# Designing a minibinder against Bacillus MobB

Binding an exposed β-strand means satisfying backbone hydrogen bonds that water can also supply, while fitting side chains to whatever lies alongside. This site on Bacillus molybdopterin-guanine dinucleotide biosynthesis protein B (MobB) offers two such strands and a helix, with oily patches bordered by lysines and histidines. All structures and outcomes here are computed, and none has been checked by experiment.

Target sequence: MVKPVVFQACGFQNSGKTLLVTNLLSSLSKSGFTTVTIKHHGHGGKPDLPVEKDSSRHITAGAAATLVEGDGRVIIHGENASWPLSKKIQFMSLFEPDFIIVEGHKHENYPKAILIRTEEDLFLLKQLQEVKVILFHEELEGHSELAGLTIPCFPARGHEGVQWITRFLKENAHS

Starting binder, 78 residues: DEDKAIDLEFSDDGEVILEIGREVLKEMIEKNREKFEQILEMFVKLVAEERGKHANASFLFDKDGLVIIIEFSFDDDQ

Predicted structure:
Amino acid sequence: MVKPVVFQACGFQNSGKTLLVTNLLSSLSKSGFTTVTIKHHGHGGKPDLPVEKDSSRHITAGAAATLVEGDGRVIIHGENASWPLSKKIQFMSLFEPDFIIVEGHKHENYPKAILIRTEEDLFLLKQLQEVKVILFHEELEGHSELAGLTIPCFPARGHEGVQWITRFLKENAHS
Amino acid sequence: DEDKAIDLEFSDDGEVILEIGREVLKEMIEKNREKFEQILEMFVKLVAEERGKHANASFLFDKDGLVIIIEFSFDDDQ
Repeated sequence: MVKPVVFQACGFQNSGKTLLVTNLLSSLSKSGFTTVTIKHHGHGGKPDLPVEKDSSRHITAGAAATLVEGDGRVIIHGENASWPLSKKIQFMSLFEPDFIIVEGHKHENYPKAILIRTEEDLFLLKQLQEVKVILFHEELEGHSELAGLTIPCFPARGHEGVQWITRFLKENAHS
Repeated sequence: DEDKAIDLEFSDDGEVILEIGREVLKEMIEKNREKFEQILEMFVKLVAEERGKHANASFLFDKDGLVIIIEFSFDDDQ
């Protein structure tokens, strides 16, 4: 009864969280691991349903749930205002993944990467817990607050950060 | 790679979406259809319960795919 390893990718909007998650999924899949994701759109708007293909079918079951089936995919859309992260993790654990990658939920206390865009984002380093790695944008290269940390720091651009996180996750799998 | 992904996505206005990629869906149906159905039923149940509703789901598979029939009942629509 091995629990999945949970890891958070955190940062403000447009910090590169989604790209980081995508790259981690690719890296872990190439290593033979199964990974699921939990994503959060912190600032409005319903998620887009992928309905652009001619073969797509919509199956609507009232206002609370819509199923889209097409091109071999299933999307189930529901309305739910208040799942805590622990409930999201519990549900996604039913898929028995090796890893659960969580986009956002930065104040939760799972191991995490923090993406830092500008000096304005640096306060996150003082507020957040379980920060295992920092990914920084170019304008912060060489910044004194990053240089003084014992936490690994890598440029957000490039592969070094993703490679480090992949190694970190593999070392925590099945332990 | 969307084909190998399982995503749970939430929005601030209460939307929740479970997406299952093409390769994962094929594998789950071929290897463990009953567990896959149980996961989908749990998703529907959890969404319905958060809104004070009850839901039932029925699943039908044929050679062309999955058909899901979902019925809702509302506590205040009795």

The binder's first strand pairs with target T37, K39 and H41, and its second with target V74, I76, G78 and N80. Its second helix covers target W83, F91, L94 and F95. Each step applies swaps to the template, meaning the best design so far.

## Step 1: D13R, E15P

With D13R and E15P, predicted affinity falls sharply. Binder D13, in a loop, has no lasting contact, while E15, in the second strand, forms a salt bridge with target K46. The variant cannot be placed reliably. Proline lacks an amide hydrogen and plausibly distorts the strand, though the loop's charge reversal may contribute.

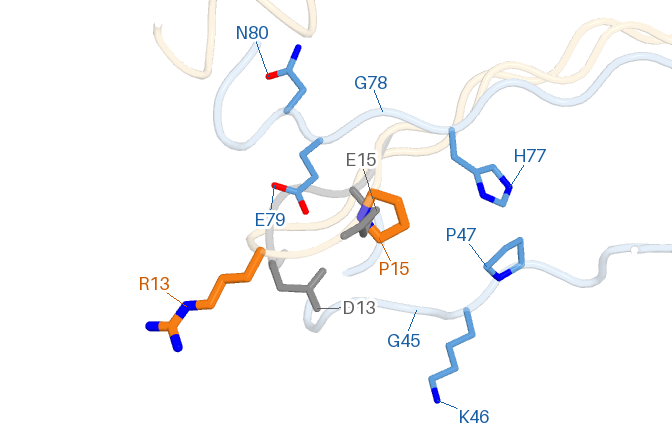
E15P and D13R near target K46, H77 and E79, with old side chains gray, new ones orange and target residues blue. Dashes in these pictures mark polar contacts in a single prediction; the text counts only contacts that most of the models share.

## Step 2: I39D, F72M

I39D with F72M comes out far behind in the prediction. Binder I39, on the second helix, nestles against target F91, L94 and F95, and F72, in the fourth strand, covers target A61, A64 and A65. No dependable complex emerges. Burying a carboxylate among oily side chains is the likely problem, although the lost ring may also matter.

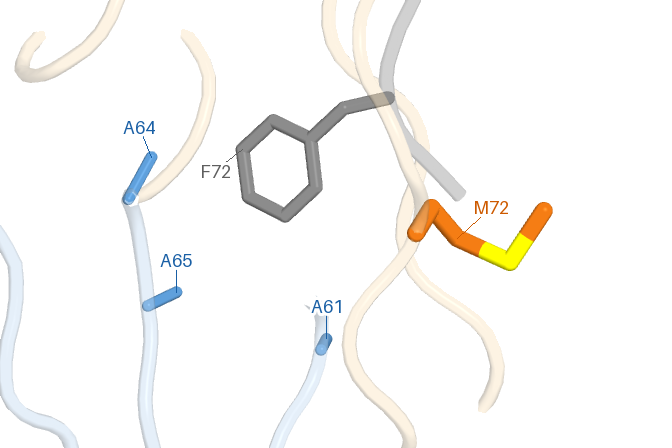
F72M beside target A61, A64 and A65, with the variant laid onto the template's pose.

## Step 3: D7T, E15I

D7T plus E15I is predicted to be neutral. In the first strand, binder T7 keeps the hydrogen bond to target T37 but gives up the salt bridge with target K39. I15 touches target K46 without pairing charges, and removes an acid near target E79. These exposed salt bridges appear dispensable, perhaps because threonine and isoleucine suit strands. The template stays.

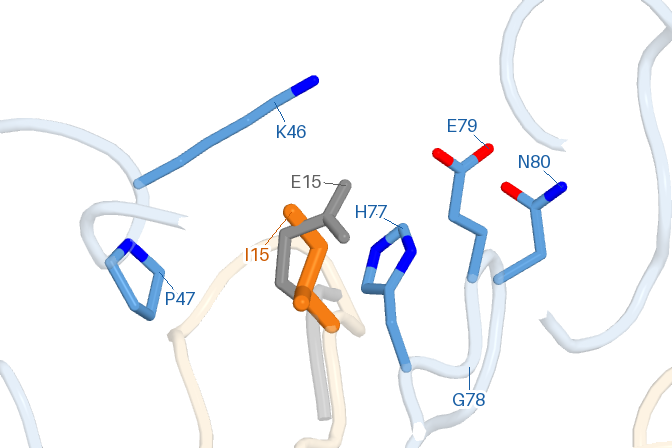
E15I beside target K46, H77 and E79.

## Step 4: E2W, I6W, L18Y, V47S

Together, E2W, I6W, L18Y and V47S are predicted to be strongly deleterious. In the template, binder E2 pairs with target R73, strand residues I6 and L18 both meet target F95, and helical V47 rests on target G78. The new binding mode is uncertain. Large aromatics may crowd the space around target F95, but no swap is isolated.

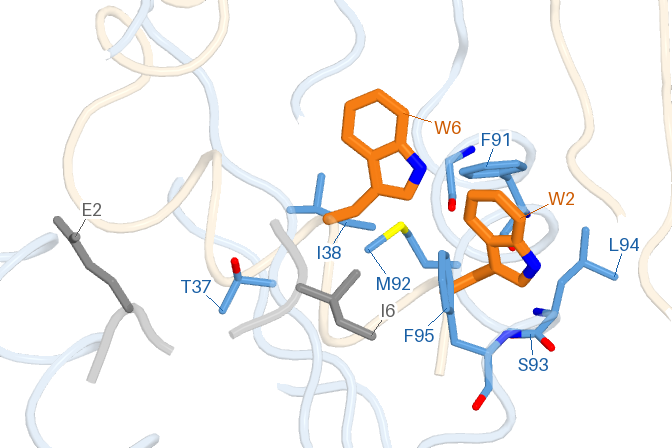
I6W and E2W laid onto the template's pose, with target T37, M92 and F95.

## Step 5: L8F, V16F

Predicted affinity falls with L8F and V16F. Both strand positions keep their backbone hydrogen bonds, and the rings reach further, binder F8 to target I38 and F16 to target A81. However, binder L18 and I39 both lose target F91. The added bulk seems to win local contacts at the expense of the hydrophobic core.

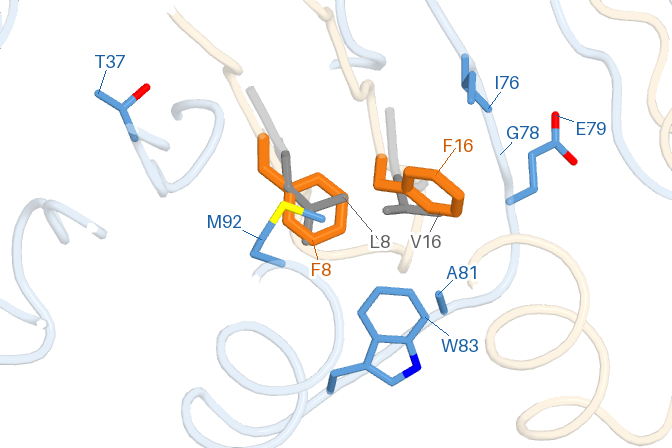
L8F and V16F among target T37, G78, A81 and W83.

## Step 6: G14Q, L46A

The G14Q and L46A variant comes out behind in the prediction. Binder Q14, at the start of the second strand, retains its backbone bond to target N80 and adds contact with target A81. On the helix, A46 still touches target W83 but no longer K87. Binder L18 also loses target F95, and M42 loses target F91, suggesting that the interface loosens.

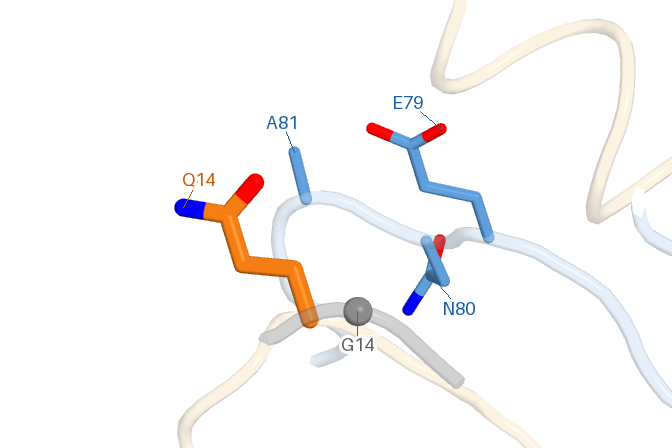
G14Q beside target E79, N80 and A81.

## Step 7: D12E, I39S

Combining D12E and I39S is predicted to be deleterious. Binder D12 hydrogen-bonds from its loop to target H40, and glutamate lengthens that reach. Serine at 39 offers little to target F91, L94 and F95. The variant's placement is unreliable, but the result agrees with step 2 in suggesting that position 39 needs a hydrophobe.

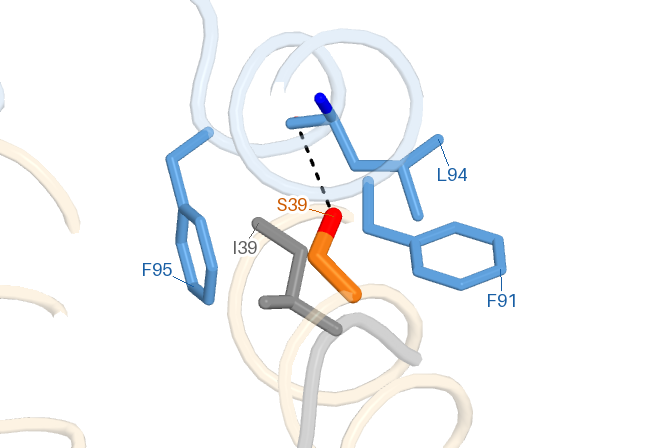
I39S facing target F91, L94 and F95.

## Step 8: E9D, E15D, K35L, F43L

E9D, E15D, K35L and F43L bring a steep fall in predicted affinity. Binder E9 hydrogen-bonds to target H41, E15 and K35 pair with target K46 and E96, and helical F43 lies among target I76, W83 and F91. With no trustworthy pose, the cause is open. Aspartates favor strands less than glutamates, and leucine may underfill the ring's space.

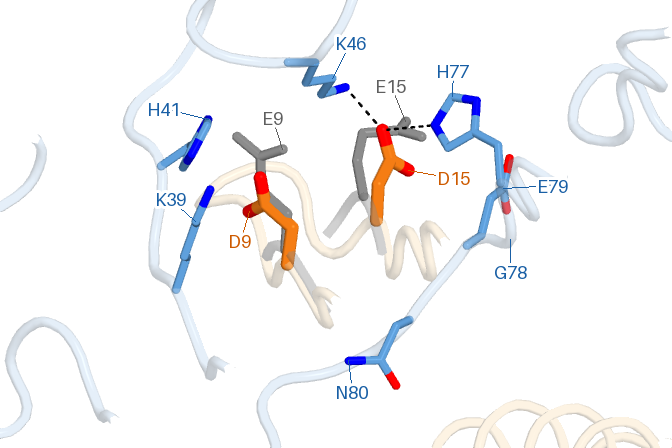
E15D and E9D near target K39, H41 and K46.

## Step 9: E9R, F10W, L18A, L40A

The prediction puts E9R, F10W, L18A and L40A far behind. Arginine brings positive charge to a position beside target K39, and tryptophan enlarges a ring lying against target W83 and K88. The alanines remove leucines that cover target F91, F95 and I76. The complex is poorly defined, and repulsion, crowding or cavities could each be responsible.

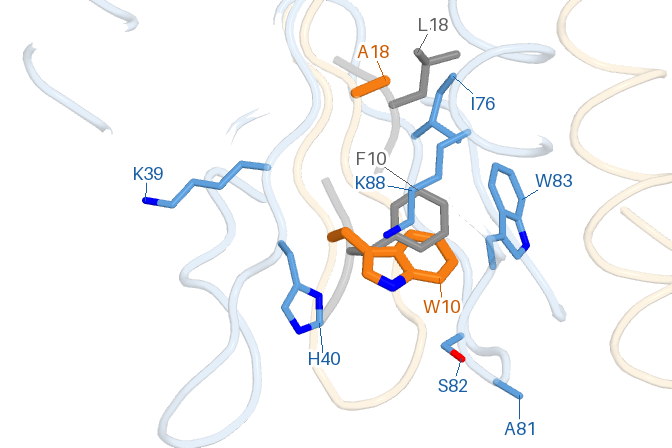
F10W and L18A with target H40, I76, W83 and K88.

## Step 10: L8E, I17E

L8E with I17E is predicted to be highly deleterious. Binder L8 sits among target W83, K88 and M92, while I17, in the second strand, touches target P47 and H77. No convincing arrangement is found for the variant. Acids at these nonpolar contacts probably pay a desolvation cost, even with a lysine nearby.

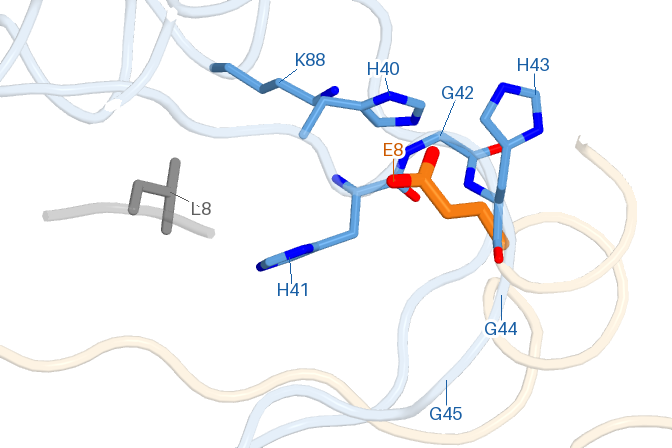
L8E laid onto the template's pose, with target H40, H41 and K88.

## Step 11: I6Y, S11A, L40Y, L46I

Predicted affinity falls a long way with I6Y, S11A, L40Y and L46I. Binder S11 only grazes target H41, but I6 fits against target V36 and F95, L40 against target I76, and L46 against target W83 and K87. The new pose is doubtful. The tyrosines may be too large, and β-branched isoleucine suits a helix less than leucine does.

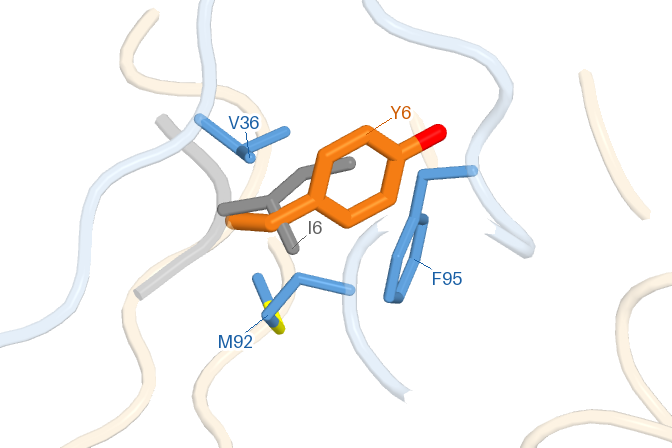
I6Y beside target V36, M92 and F95.

## Step 12: I6M, K35I

The pair I6M and K35I comes out far behind in the prediction. Methionine replaces a compact, strand-favoring residue beside target V36 and F95, while isoleucine removes the helix's salt bridge to target E96. Again there is no reliable complex. Both positions have changed in earlier steps with large predicted losses, so either could be responsible.

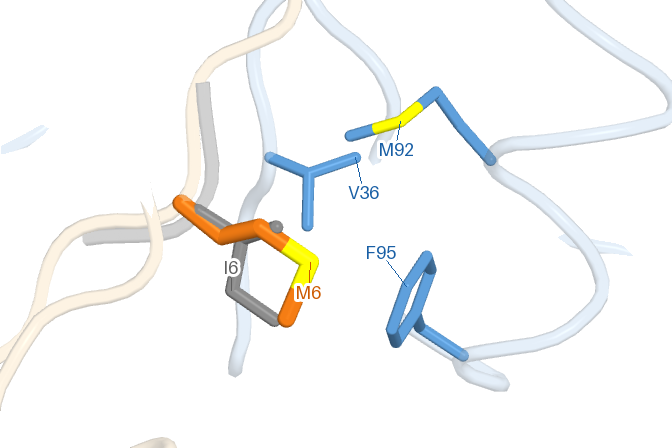
I6M beside target V36, M92 and F95.

## Step 13: E2D, K4R, L8F, L66V

As a set, E2D, K4R, L8F and L66V are predicted to be deleterious. The binder's N-terminal loop shifts: D2 leaves target R73 for target S29, and R4 hydrogen-bonds to target G32 and T34. Binder V66 remains peripheral. F8 again reaches target I38, while binder L18 again loses target F91 and F10 loses target W83. The echo of step 5 suggests that phenylalanine at 8 displaces its neighbors.

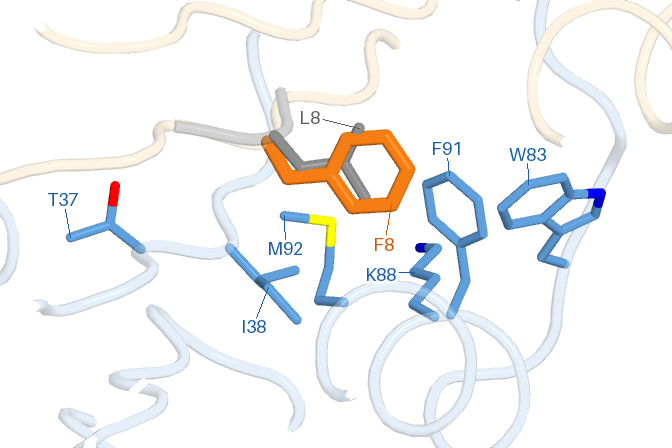
L8F among target I38, W83, F91 and M92.

## Step 14: I6V, M42T, V44F, L46M

With I6V, M42T, V44F and L46M, predicted affinity rises. Binder V6 preserves the contacts with target V36 and F95, and T42 those with target F91 and L94. On the second helix, V44 has no lasting contact, whereas F44 reaches target A65, L67 and I76. M46 adds target F91 to W83 and K87, and binder L18 now leans on target I76.

The broader hydrophobic coverage is a plausible explanation, though no single swap can take the credit. This variant becomes the template.

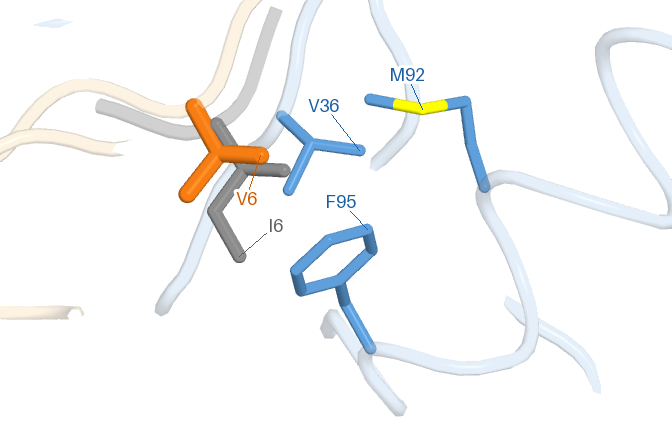
I6V beside target V36, M92 and F95.

## Step 15: F10D, R51N

F10D with R51N comes out ahead in the prediction. In the current template, binder F10 lies among target I38, K39, H40, K88 and H105. D10 keeps the backbone pairing, hydrogen-bonds to target H40 and forms a salt bridge with target K88, so an acid seems well matched here. On the helix, R51 merely brushes target N80, whereas N51 hydrogen-bonds to it and to the backbone of target E79.

Binder D12 also gains a backbone bond to target H41, while D7 loses its salt bridge and L8 loses target W83. Both swaps carry forward.

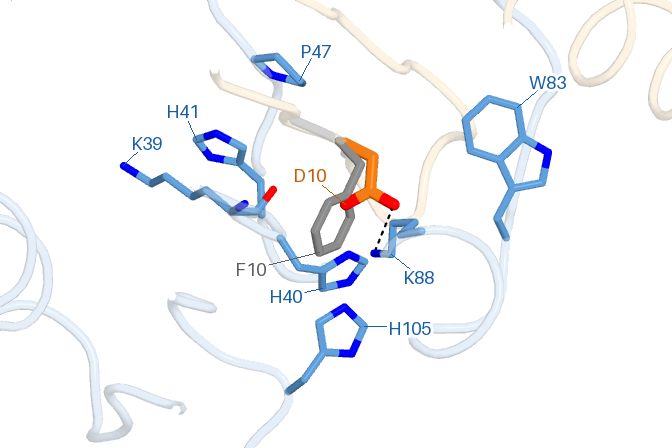
F10D among target K39, H40, K88 and H105.

## Step 16: E50D, I68T

E50D and I68T are predicted to be beneficial. Binder E50 rests against target A81 and W83, while the shorter D50 hydrogen-bonds to target W83 and the backbone of target S82, which may anchor the helix. Position 68, in the fourth strand, goes from no lasting contact to grazing target R57.

Binder V67 gains a backbone bond to target R57 and L8 regains target W83, although binder E49 loses a salt bridge with target K87. The template takes both swaps.

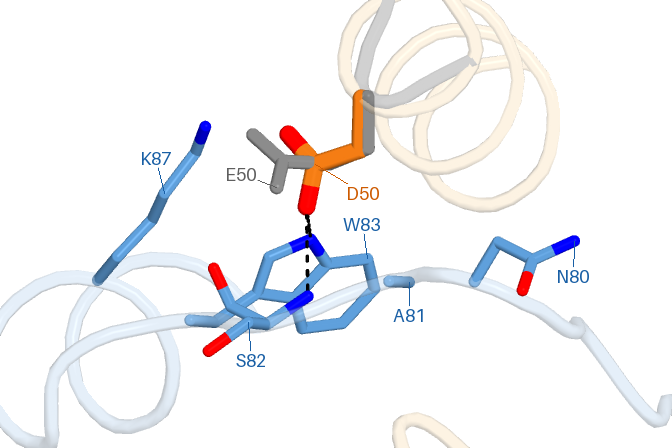
E50D beside target A81, S82 and W83.

## Step 17: V16P, F43M

Introducing V16P and F43M makes predicted affinity fall sharply. Binder V16 pairs its backbone with target G78 and touches target A81 and W83, while F43 sits among target I76, W83 and F91. The variant has no credible placement. Proline probably interrupts strand pairing, and methionine may fill the ring's space poorly.

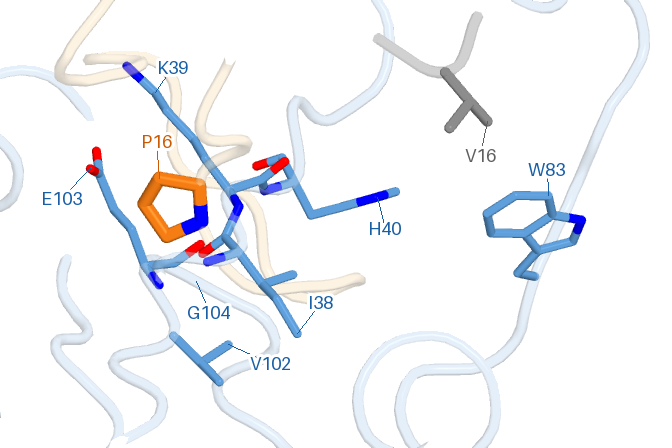
V16P laid onto the template's pose, with target I38, H40 and W83.

## Step 18: V16P, E34P

V16P with E34P is predicted to be severely deleterious. Binder E34 has no lasting target contact, but proline there could disturb the second helix, and P16 cannot donate a backbone hydrogen bond. The pose is again unresolved. Sharing V16P with step 17 makes it the leading suspect, although it never appears alone.

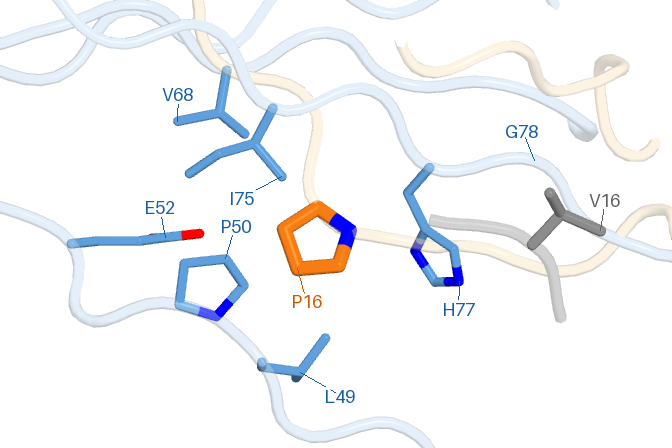
V16P laid onto the template's pose, with target I75, H77 and G78.

## The final design

The best design is the one from step 16, carrying I6V, F10D, M42T, V44F, L46M, E50D, R51N and I68T. It comes out far ahead of the start in the prediction, with a confidently modelled interface.

Final sequence: DEDKAVDLEDSDDGEVILEIGREVLKEMIEKNREKFEQILETFFKMVAEDNGKHANASFLFDKDGLVTIIEFSFDDDQ

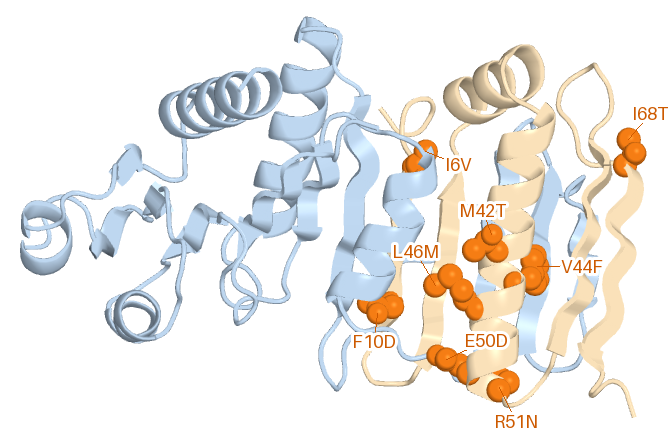
The whole final complex, with the target pale blue, the binder pale orange and side chains that differ from the start as orange spheres.

## What this target wants

Since the swaps come in groups, preferences at single positions are inferences. The predictions favor unbroken backbone pairing along binder residues 6–12 and 14–20, with a fitted hydrophobic core between them. That means a compact, branched residue at 6, leucines at 8, 18 and 40, valine at 16, isoleucine at 39 and phenylalanine at 43. Phenylalanine at 44 and methionine at 46 extend the coverage to target L67 and F91.

At the rim, they favor short polar side chains: aspartate at 10 for target H40 and K88, aspartate at 50 for target S82 and W83, and asparagine at 51 near target E79. The salt bridges at binder 7 and 15 look optional.

The predictions argue against proline in the pairing strands, aromatics at 6 or 8, acids at 8 or 39, and trimming core leucines to alanine. Added contact looks useful only when it preserves the packing around target W83, F91 and F95.